# Side-chain replacements in an antibody Fv against a DUF370 protein

The target was a DUF370 domain-containing protein from Bacillota.

Target sequence: MYLHIGGDVIIPFKEVVGIFDSITSDATATREFLQVSREEGFIFSATDITHVKSFIIVNDRVYLSPIACATLRKRWFSLIFSIEEL

Starting Fv, numbered sequentially along each chain: VH: QVQLQESGPGLVKPSETLSLTCTVSGGSFSGYDWSWIRQPPGKGLEWIGYIYDGENTNYNPSLKSRVTISVDTAKNQFSLNLNSVTAADTAVYYCARARVMFYYPGKRGYYDPVWGQGTPVTVSS VL: DIVMTQSPLSLPVTPGEPASMSCRSSQSHSNFLDSLLLDWYLQKPGQSPQLLIYLISYRASGVSDRFSGSGSGTNFTLKISRVEAEDVGVYYCMQRLDGLYTFGPGTKVDIK

Predicted complex (target, then binder):
Amino acid sequence: MYLHIGGDVIIPFKEVVGIFDSITSDATATREFLQVSREEGFIFSATDITHVKSFIIVNDRVYLSPIACATLRKRWFSLIFSIEEL
Amino acid sequence: QVQLQESGPGLVKPSETLSLTCTVSGGSFSGYDWSWIRQPPGKGLEWIGYIYDGENTNYNPSLKSRVTISVDTAKNQFSLNLNSVTAADTAVYYCARARVMFYYPGKRGYYDPVWGQGTPVTVSS
Amino acid sequence: DIVMTQSPLSLPVTPGEPASMSCRSSQSHSNFLDSLLLDWYLQKPGQSPQLLIYLISYRASGVSDRFSGSGSGTNFTLKISRVEAEDVGVYYCMQRLDGLYTFGPGTKVDIK
Repeated sequence: MYLHIGGDVIIPFKEVVGIFDSITSDATATREFLQVSREEGFIFSATDITHVKSFIIVNDRVYLSPIACATLRKRWFSLIFSIEEL
Repeated sequence: QVQLQESGPGLVKPSETLSLTCTVSGGSFSGYDWSWIRQPPGKGLEWIGYIYDGENTNYNPSLKSRVTISVDTAKNQFSLNLNSVTAADTAVYYCARARVMFYYPGKRGYYDPVWGQGTPVTVSS
Repeated sequence: DIVMTQSPLSLPVTPGEPASMSCRSSQSHSNFLDSLLLDWYLQKPGQSPQLLIYLISYRASGVSDRFSGSGSGTNFTLKISRVEAEDVGVYYCMQRLDGLYTFGPGTKVDIK
């Protein structure tokens, strides 16, 4: 099961730690985390970085997505509930 | 290989509308900023605006009241309309596309701008 | 409005020597991603602009390692470790902030 995050990019939904609105990158702790992630080469973008709406934290990297945070969270929870019913 | 070619009239009368077209070959419109840039004779570059994903426009605030950028995906073209031109609008006009991304793994970026050759436009009676 | 400045506006150079130029933005930004969006272009005589440096310090494909970019905040620098005759032209910095693209006025590099 994969989460589609735009730009023909998919990620394993079970590896997702969290999904955040791009505006939260202004918070001091979040900004510091993203700076370290960039310096270590752990950031991947599914789109032009000027059009990023959300970032997704997975176990070993950060994905930048053009899709709104609320939309991605709905998709992620839908995948989780789908498996629980099986 | 993406190529961009500007076309349109080389001479426009004052107060009229400047209309330019950029023909795109070898690529898709999706995922890029499709920009118009101009350069007055002997002067620097000035960004006019872009269109993103066919609908989302952003314009230079100093030009915003006079500028429209649009896409015709069926013709593989995007266009500039600049209303009410004056001699100050005399310039070489470029179309361009751009996208900047982080590429995993490693500390790599990806940036693939493409510029047209430029087309001179003179605003004169 | 964002204002970009470049210094010097005219830079006479001698082939084989290092060269340096600077770019300054009137506006500091708070958004992490926007803080990285500083590019350098070279426009050689009679040509369209070509990308040299993007994301402050990444060299574009095919650009010599003689070129390096650095900076943070509002101050950015482009360096040429050894100038060659083909480096002549106008160097523009460009910032993308809040969806706006702003070019600096350019640094004109000429052989002495």

All structures and effects on binding described here were computed predictions, not measurements.

## Trial 1

Heavy-chain D33H/V100I with light-chain S30V raised predicted affinity over the starting design and became the baseline. Heavy-chain H33 kept the hydrogen bond and packing with target H51 while removing a negative charge near target D48, plausibly easing repulsion. Heavy-chain I100 preserved the backbone hydrogen bonds to target D48 and I49 and the packing against I49. Light-chain V30 lost a backbone hydrogen bond to target R31, while light-chain Y58 gained contact with target R38. No replacement could be credited alone.

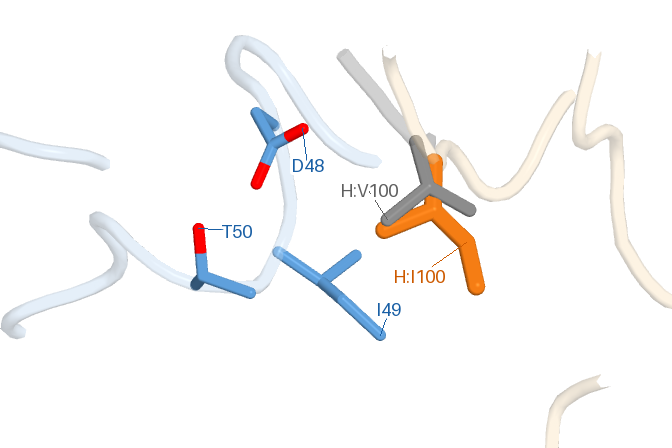
Heavy-chain V100I beside target D48, I49 and T50, with the old side chain gray, the new one orange and target residues blue. Only one of the repeated predictions is pictured each time, with dashes for its possible hydrogen bonds; the description keeps to bonds found in a majority of the models.

## Trial 2

Bearing heavy-chain Y52H/F102L, the Fv was predicted to bind far less strongly, so the baseline stood. Heavy-chain Y52 had hydrogen-bonded to target T47 and rested against H51. Heavy-chain F102 had lain among target I43, F44, I49 and L64, its backbone bonded to S45. The variant could not be placed reliably; either smaller side chain may have filled its site poorly.

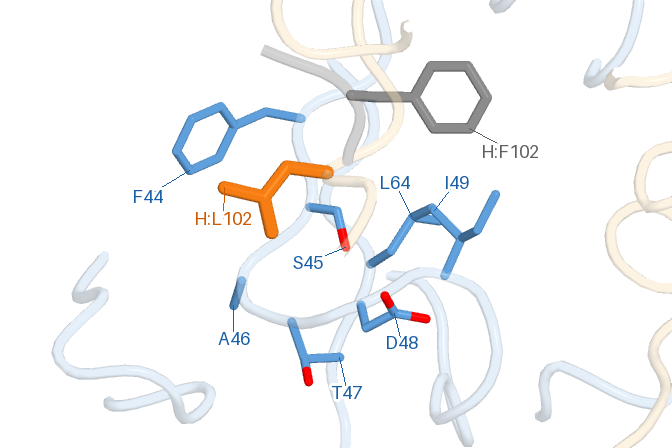
Heavy-chain F102L with target F44 through I49 and L64.

## Trial 3

The light-chain F32L/S35L variant's affinity was estimated to be higher than the baseline's, and both replacements were kept. In CDR-L1, position 32 gave up contacts with target S25, R31 and Q35, retained target L34 and reached target V52, a nonpolar pair suited to leucine. Position 35 traded a hydrogen bond to target R31 for packing against R38. Light-chain L33 also gained packing and a backbone hydrogen bond with that arginine, suggesting that the loop had resettled around it.

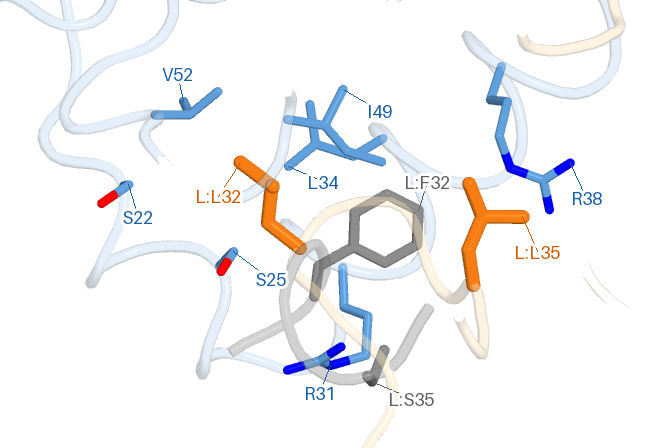
Light-chain F32L/S35L with target R31, L34, R38 and V52.

## Trial 4

Heavy-chain Y104I with light-chain L33T sent predicted affinity sharply down and was discarded. Heavy-chain Y104 had covered target F42, F44 and R61, while light-chain L33 had nestled against target R38, I43 and L64. No dependable binding geometry emerged. Losing a broad ring or introducing a short polar side chain could each have undermined this packing.

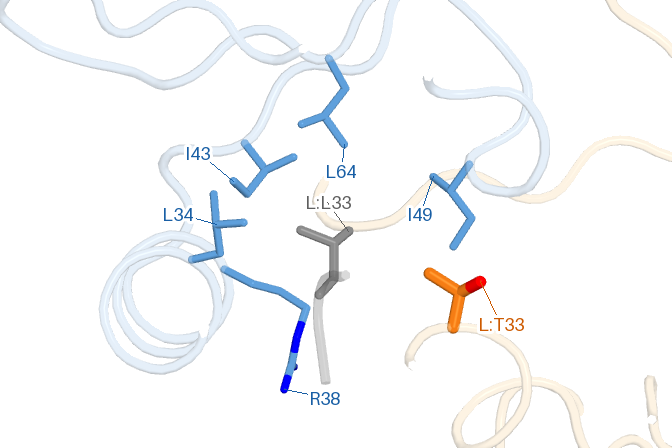
Light-chain L33T, superimposed on the baseline pose, with target L34, R38, I43, I49 and L64.

## Trial 5

With heavy-chain K107H and light-chain L33W, the Fv was expected to bind much less strongly, and neither was kept. Heavy-chain K107 had leaned against target E39, where histidine would offer less reach and less positive charge. Tryptophan may have been too bulky for the leucine's place among target R38, I43 and L64. Both explanations were tentative because the variant's placement was uncertain.

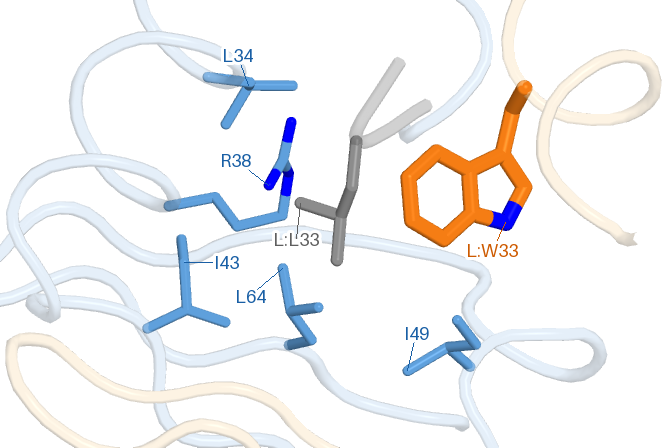
Light-chain L33W, superimposed on the baseline pose, with target R38, I43 and L64.

## Trial 6

The light-chain D34G variant's estimated affinity exceeded the baseline's, and the glycine was carried forward. Aspartate had packed against target Q35, whereas glycine only grazed Q35 and R38. Elsewhere, heavy-chain K107 gained contact with target E40. Local contacts did not explain the improvement, though glycine's backbone freedom may have relaxed CDR-L1.

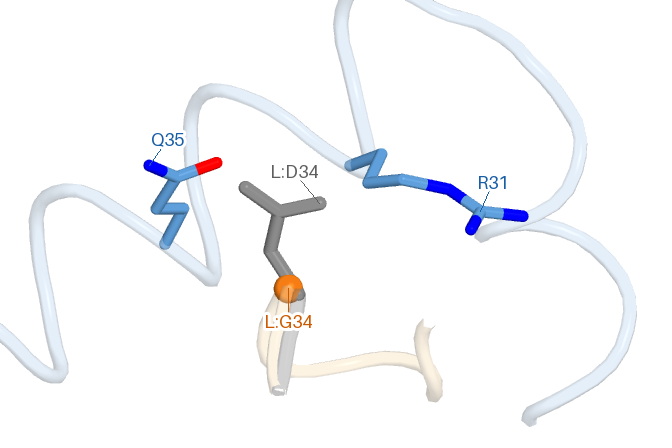
Light-chain D34G with target R31 and Q35.

## Trial 7

Light-chain L36S left predicted affinity essentially flat and was not adopted. Neither leucine nor serine touched the target consistently, which probably explained the tolerance. Heavy-chain Y104 lost its backbone hydrogen bond with target I43 without evident cost.

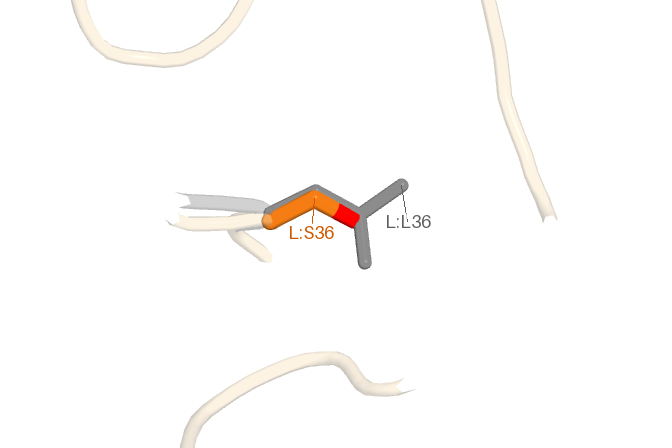
Light-chain L36S, with no target residue near enough to draw.

## Trial 8

Carrying heavy-chain F102Y, the Fv was predicted to bind less strongly, so phenylalanine stayed. Tyrosine preserved packing against target R38 and I43 and the backbone hydrogen bonds to S45, but lost I49. Its hydroxyl was presumably ill suited to this largely nonpolar site. The backbone bond between heavy-chain G106 and target G41 also disappeared, as did the packing of light-chain L33 against target R38.

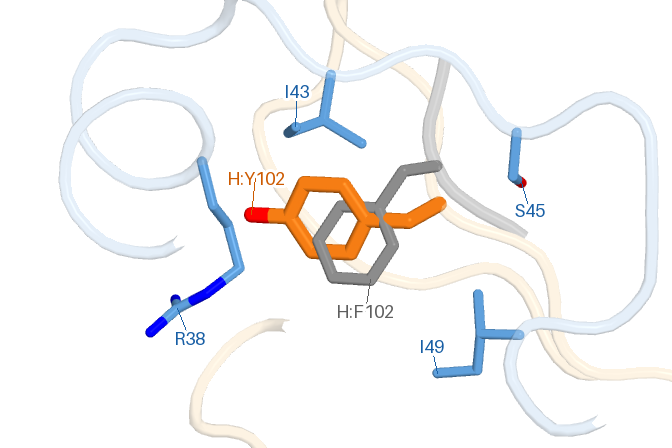
Heavy-chain F102Y with target R38, I43, S45 and I49.

## Trial 9

For heavy-chain Y52L/N56S with light-chain L35F, estimated affinity lay far below the baseline's, and all were dropped. No reliable complex was obtained. Leucine could not reproduce the side-chain hydrogen bonding of heavy-chain Y52, the partner of target T47, and light-chain F35 may have crowded target R38 where leucine had fitted. Heavy-chain N56 had made no lasting contact, but the effects could not be separated.

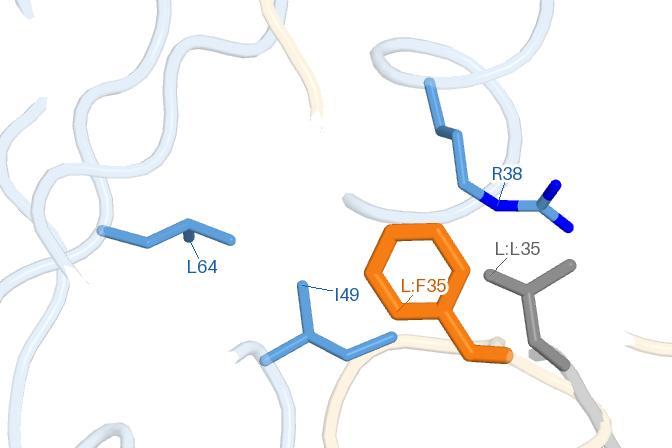
Light-chain L35F with target R38, I49 and L64.

## Trial 10

Heavy-chain Y50H held predicted affinity about level, and the baseline was retained. This CDR-H2 tyrosine had only brushed target H51, and histidine made no persistent contact, so little was apparently at stake. Heavy-chain H33 shifted its packing from target H51 to D48.

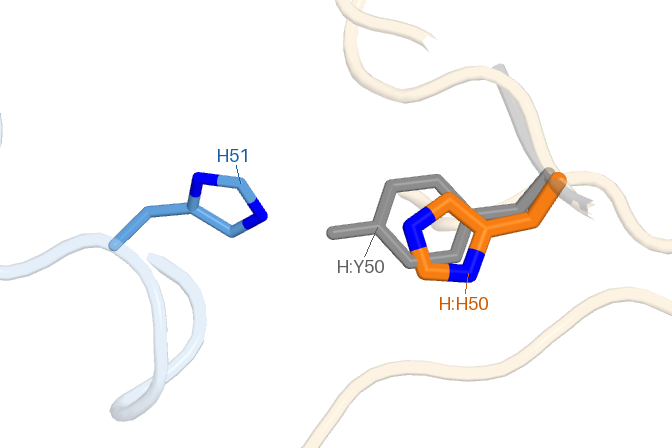
Heavy-chain Y50H with target H51.

## Trial 11

Bearing heavy-chain G106R, the Fv was predicted to bind more strongly and became the baseline. Glycine's backbone hydrogen bond with target G41 gave way to a glancing contact, while heavy-chain K107 gained packing against G41. Extra positive charge in CDR-H3 may have complemented target E39 and E40, although the arginine formed no modelled salt bridge.

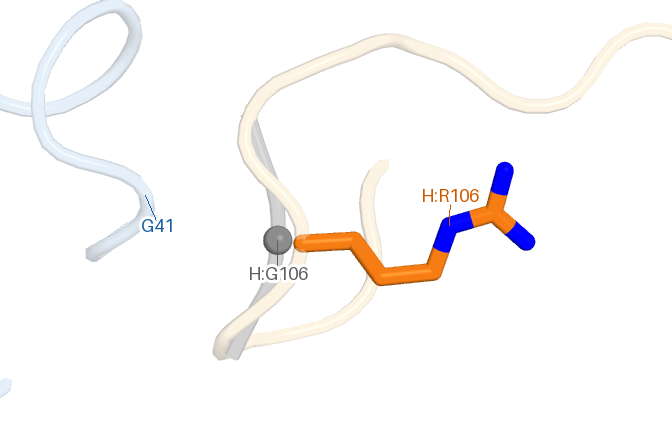
Heavy-chain G106R with target G41.

## Trial 12

The heavy-chain Y104R/R106D variant's affinity was estimated to be lower than the baseline's, and it was set aside. Heavy-chain R104 formed a salt bridge with target D60 but lay against the like-charged R61, and it lost tyrosine's packing with target F42 and F44 and backbone bond to I43. Heavy-chain D106 found no stable partner, and its neighbor K107 withdrew from target E40 and G41. The salt bridge apparently could not offset these combined changes.

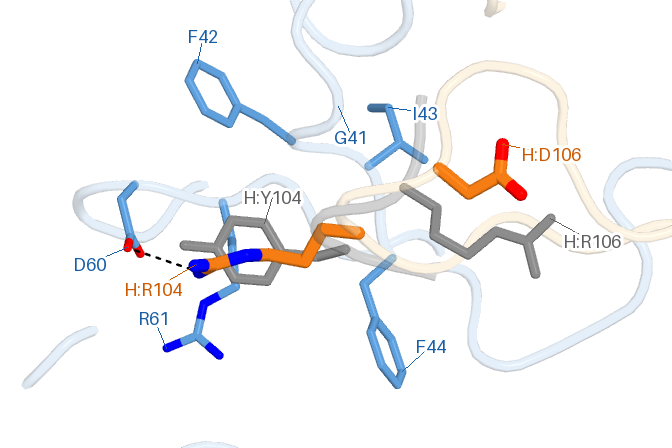
Heavy-chain Y104R/R106D with target G41 through F44, D60 and R61.

## Trial 13

Heavy-chain I100V with light-chain N31D brought predicted affinity steeply down and was rejected. Valine merely skimmed target D48, losing isoleucine's backbone hydrogen bonds and packing against target I49. Light-chain N31 had grazed target R31 and I49; aspartate pressed against I49, perhaps placing charge unfavorably on a nonpolar surface. Valine had made the lost contacts in the starting design, so its smaller size alone was an incomplete explanation.

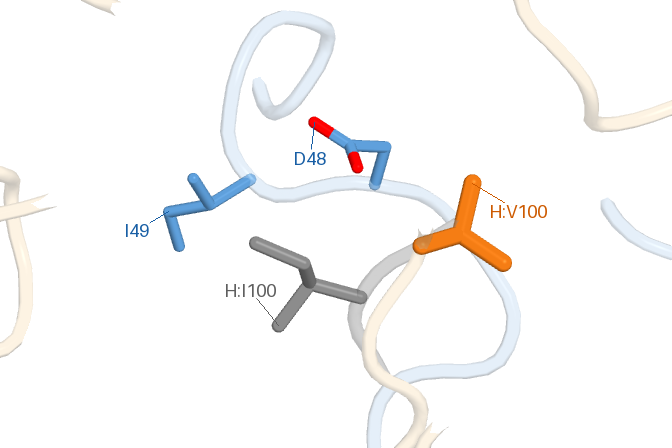
Heavy-chain I100V with target D48 and I49.

## Trial 14

With light-chain L35S, the Fv was expected to bind far less strongly, so leucine remained. Leucine had packed against target R38, and the serine variant could not be positioned with confidence. This lone reversion isolated the leucine's importance in the current baseline, probably because it covered the arginine's aliphatic stem as a small polar residue could not.

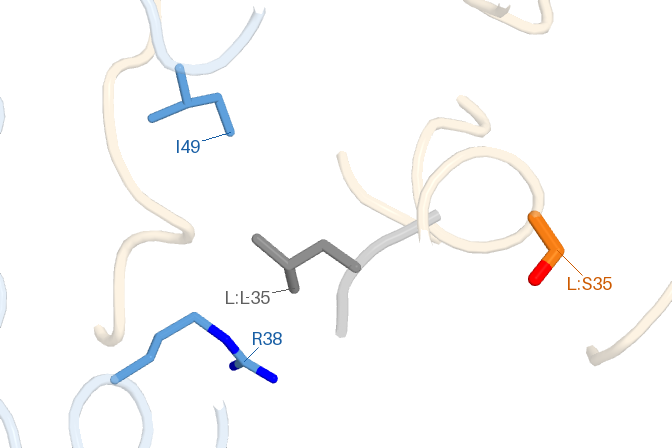
Light-chain L35S, superimposed on the baseline pose, with target R38 and I49.

## Trial 15

The heavy-chain R99Y variant's affinity was estimated to be far lower than the baseline's, and arginine was retained. Arginine had rested against target D48, which tyrosine scarcely reached. The backbone hydrogen bonds to target D48 and I49 passed from heavy-chain I100 to M101, and I100 lost its packing with target I49. Removing a positive charge beside the aspartate may have let CDR-H3 slip out of register.

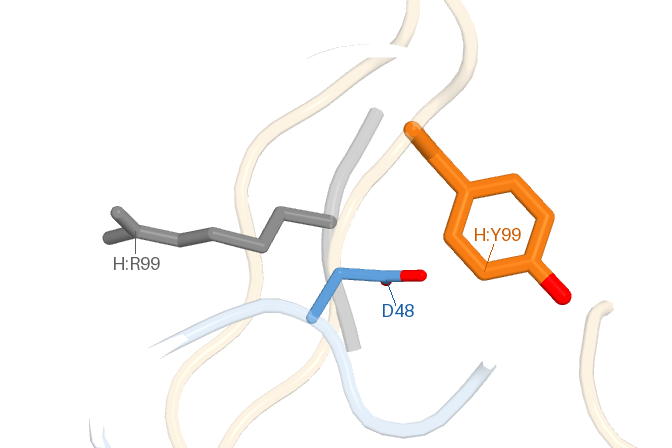
Heavy-chain R99Y with target D48.

## The final design and the target's preferences

The best design was the baseline from trial 11, carrying heavy-chain D33H/V100I/G106R and light-chain S30V/F32L/D34G/S35L. It was predicted to bind far better than the starting Fv, with a confidently modelled interface.

Final sequence: VH: QVQLQESGPGLVKPSETLSLTCTVSGGSFSGYHWSWIRQPPGKGLEWIGYIYDGENTNYNPSLKSRVTISVDTAKNQFSLNLNSVTAADTAVYYCARARIMFYYPRKRGYYDPVWGQGTPVTVSS VL: DIVMTQSPLSLPVTPGEPASMSCRSSQSHVNLLGLLLLDWYLQKPGQSPQLLIYLISYRASGVSDRFSGSGSGTNFTLKISRVEAEDVGVYYCMQRLDGLYTFGPGTKVDIK

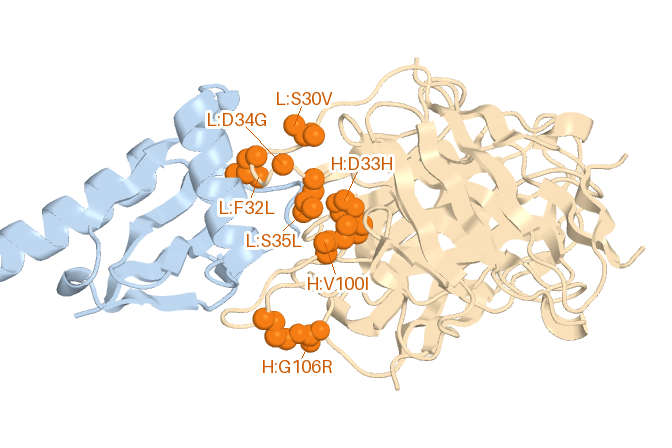
The final complex, with the target pale blue, the binder pale orange and side chains differing from the start as orange spheres.

The predictions favored an interface built on CDR-H3, whose backbone bonded to target I43, S45, D48 and I49. The preferred heavy-chain residues were arginine at 99 beside target D48, a branched nonpolar residue at 100 against target I49, phenylalanine at 102 among target R38, I43 and I49, and tyrosine at 104 over target F42, F44 and R61. Positive side chains at heavy-chain 106 and 107 appeared to suit target E39 through G41, while heavy-chain H33 and Y52 supplied hydrogen bonds to target H51 and T47.

On the light chain, the predictions favored leucine at 32 against target L34 and V52, leucines at 33 and 35 around target R38, and glycine between them. Light-chain 36 and heavy-chain 50 tolerated the replacements tried.

Single replacements argued against tyrosine at heavy-chain 99 or 102 and serine at light-chain 35. Combined replacements suggested, less conclusively, avoiding the loss of heavy-chain Y52 or Y104, a polar or oversized residue at light-chain 33, and negative charge at heavy-chain 33 or 106 or light-chain 31.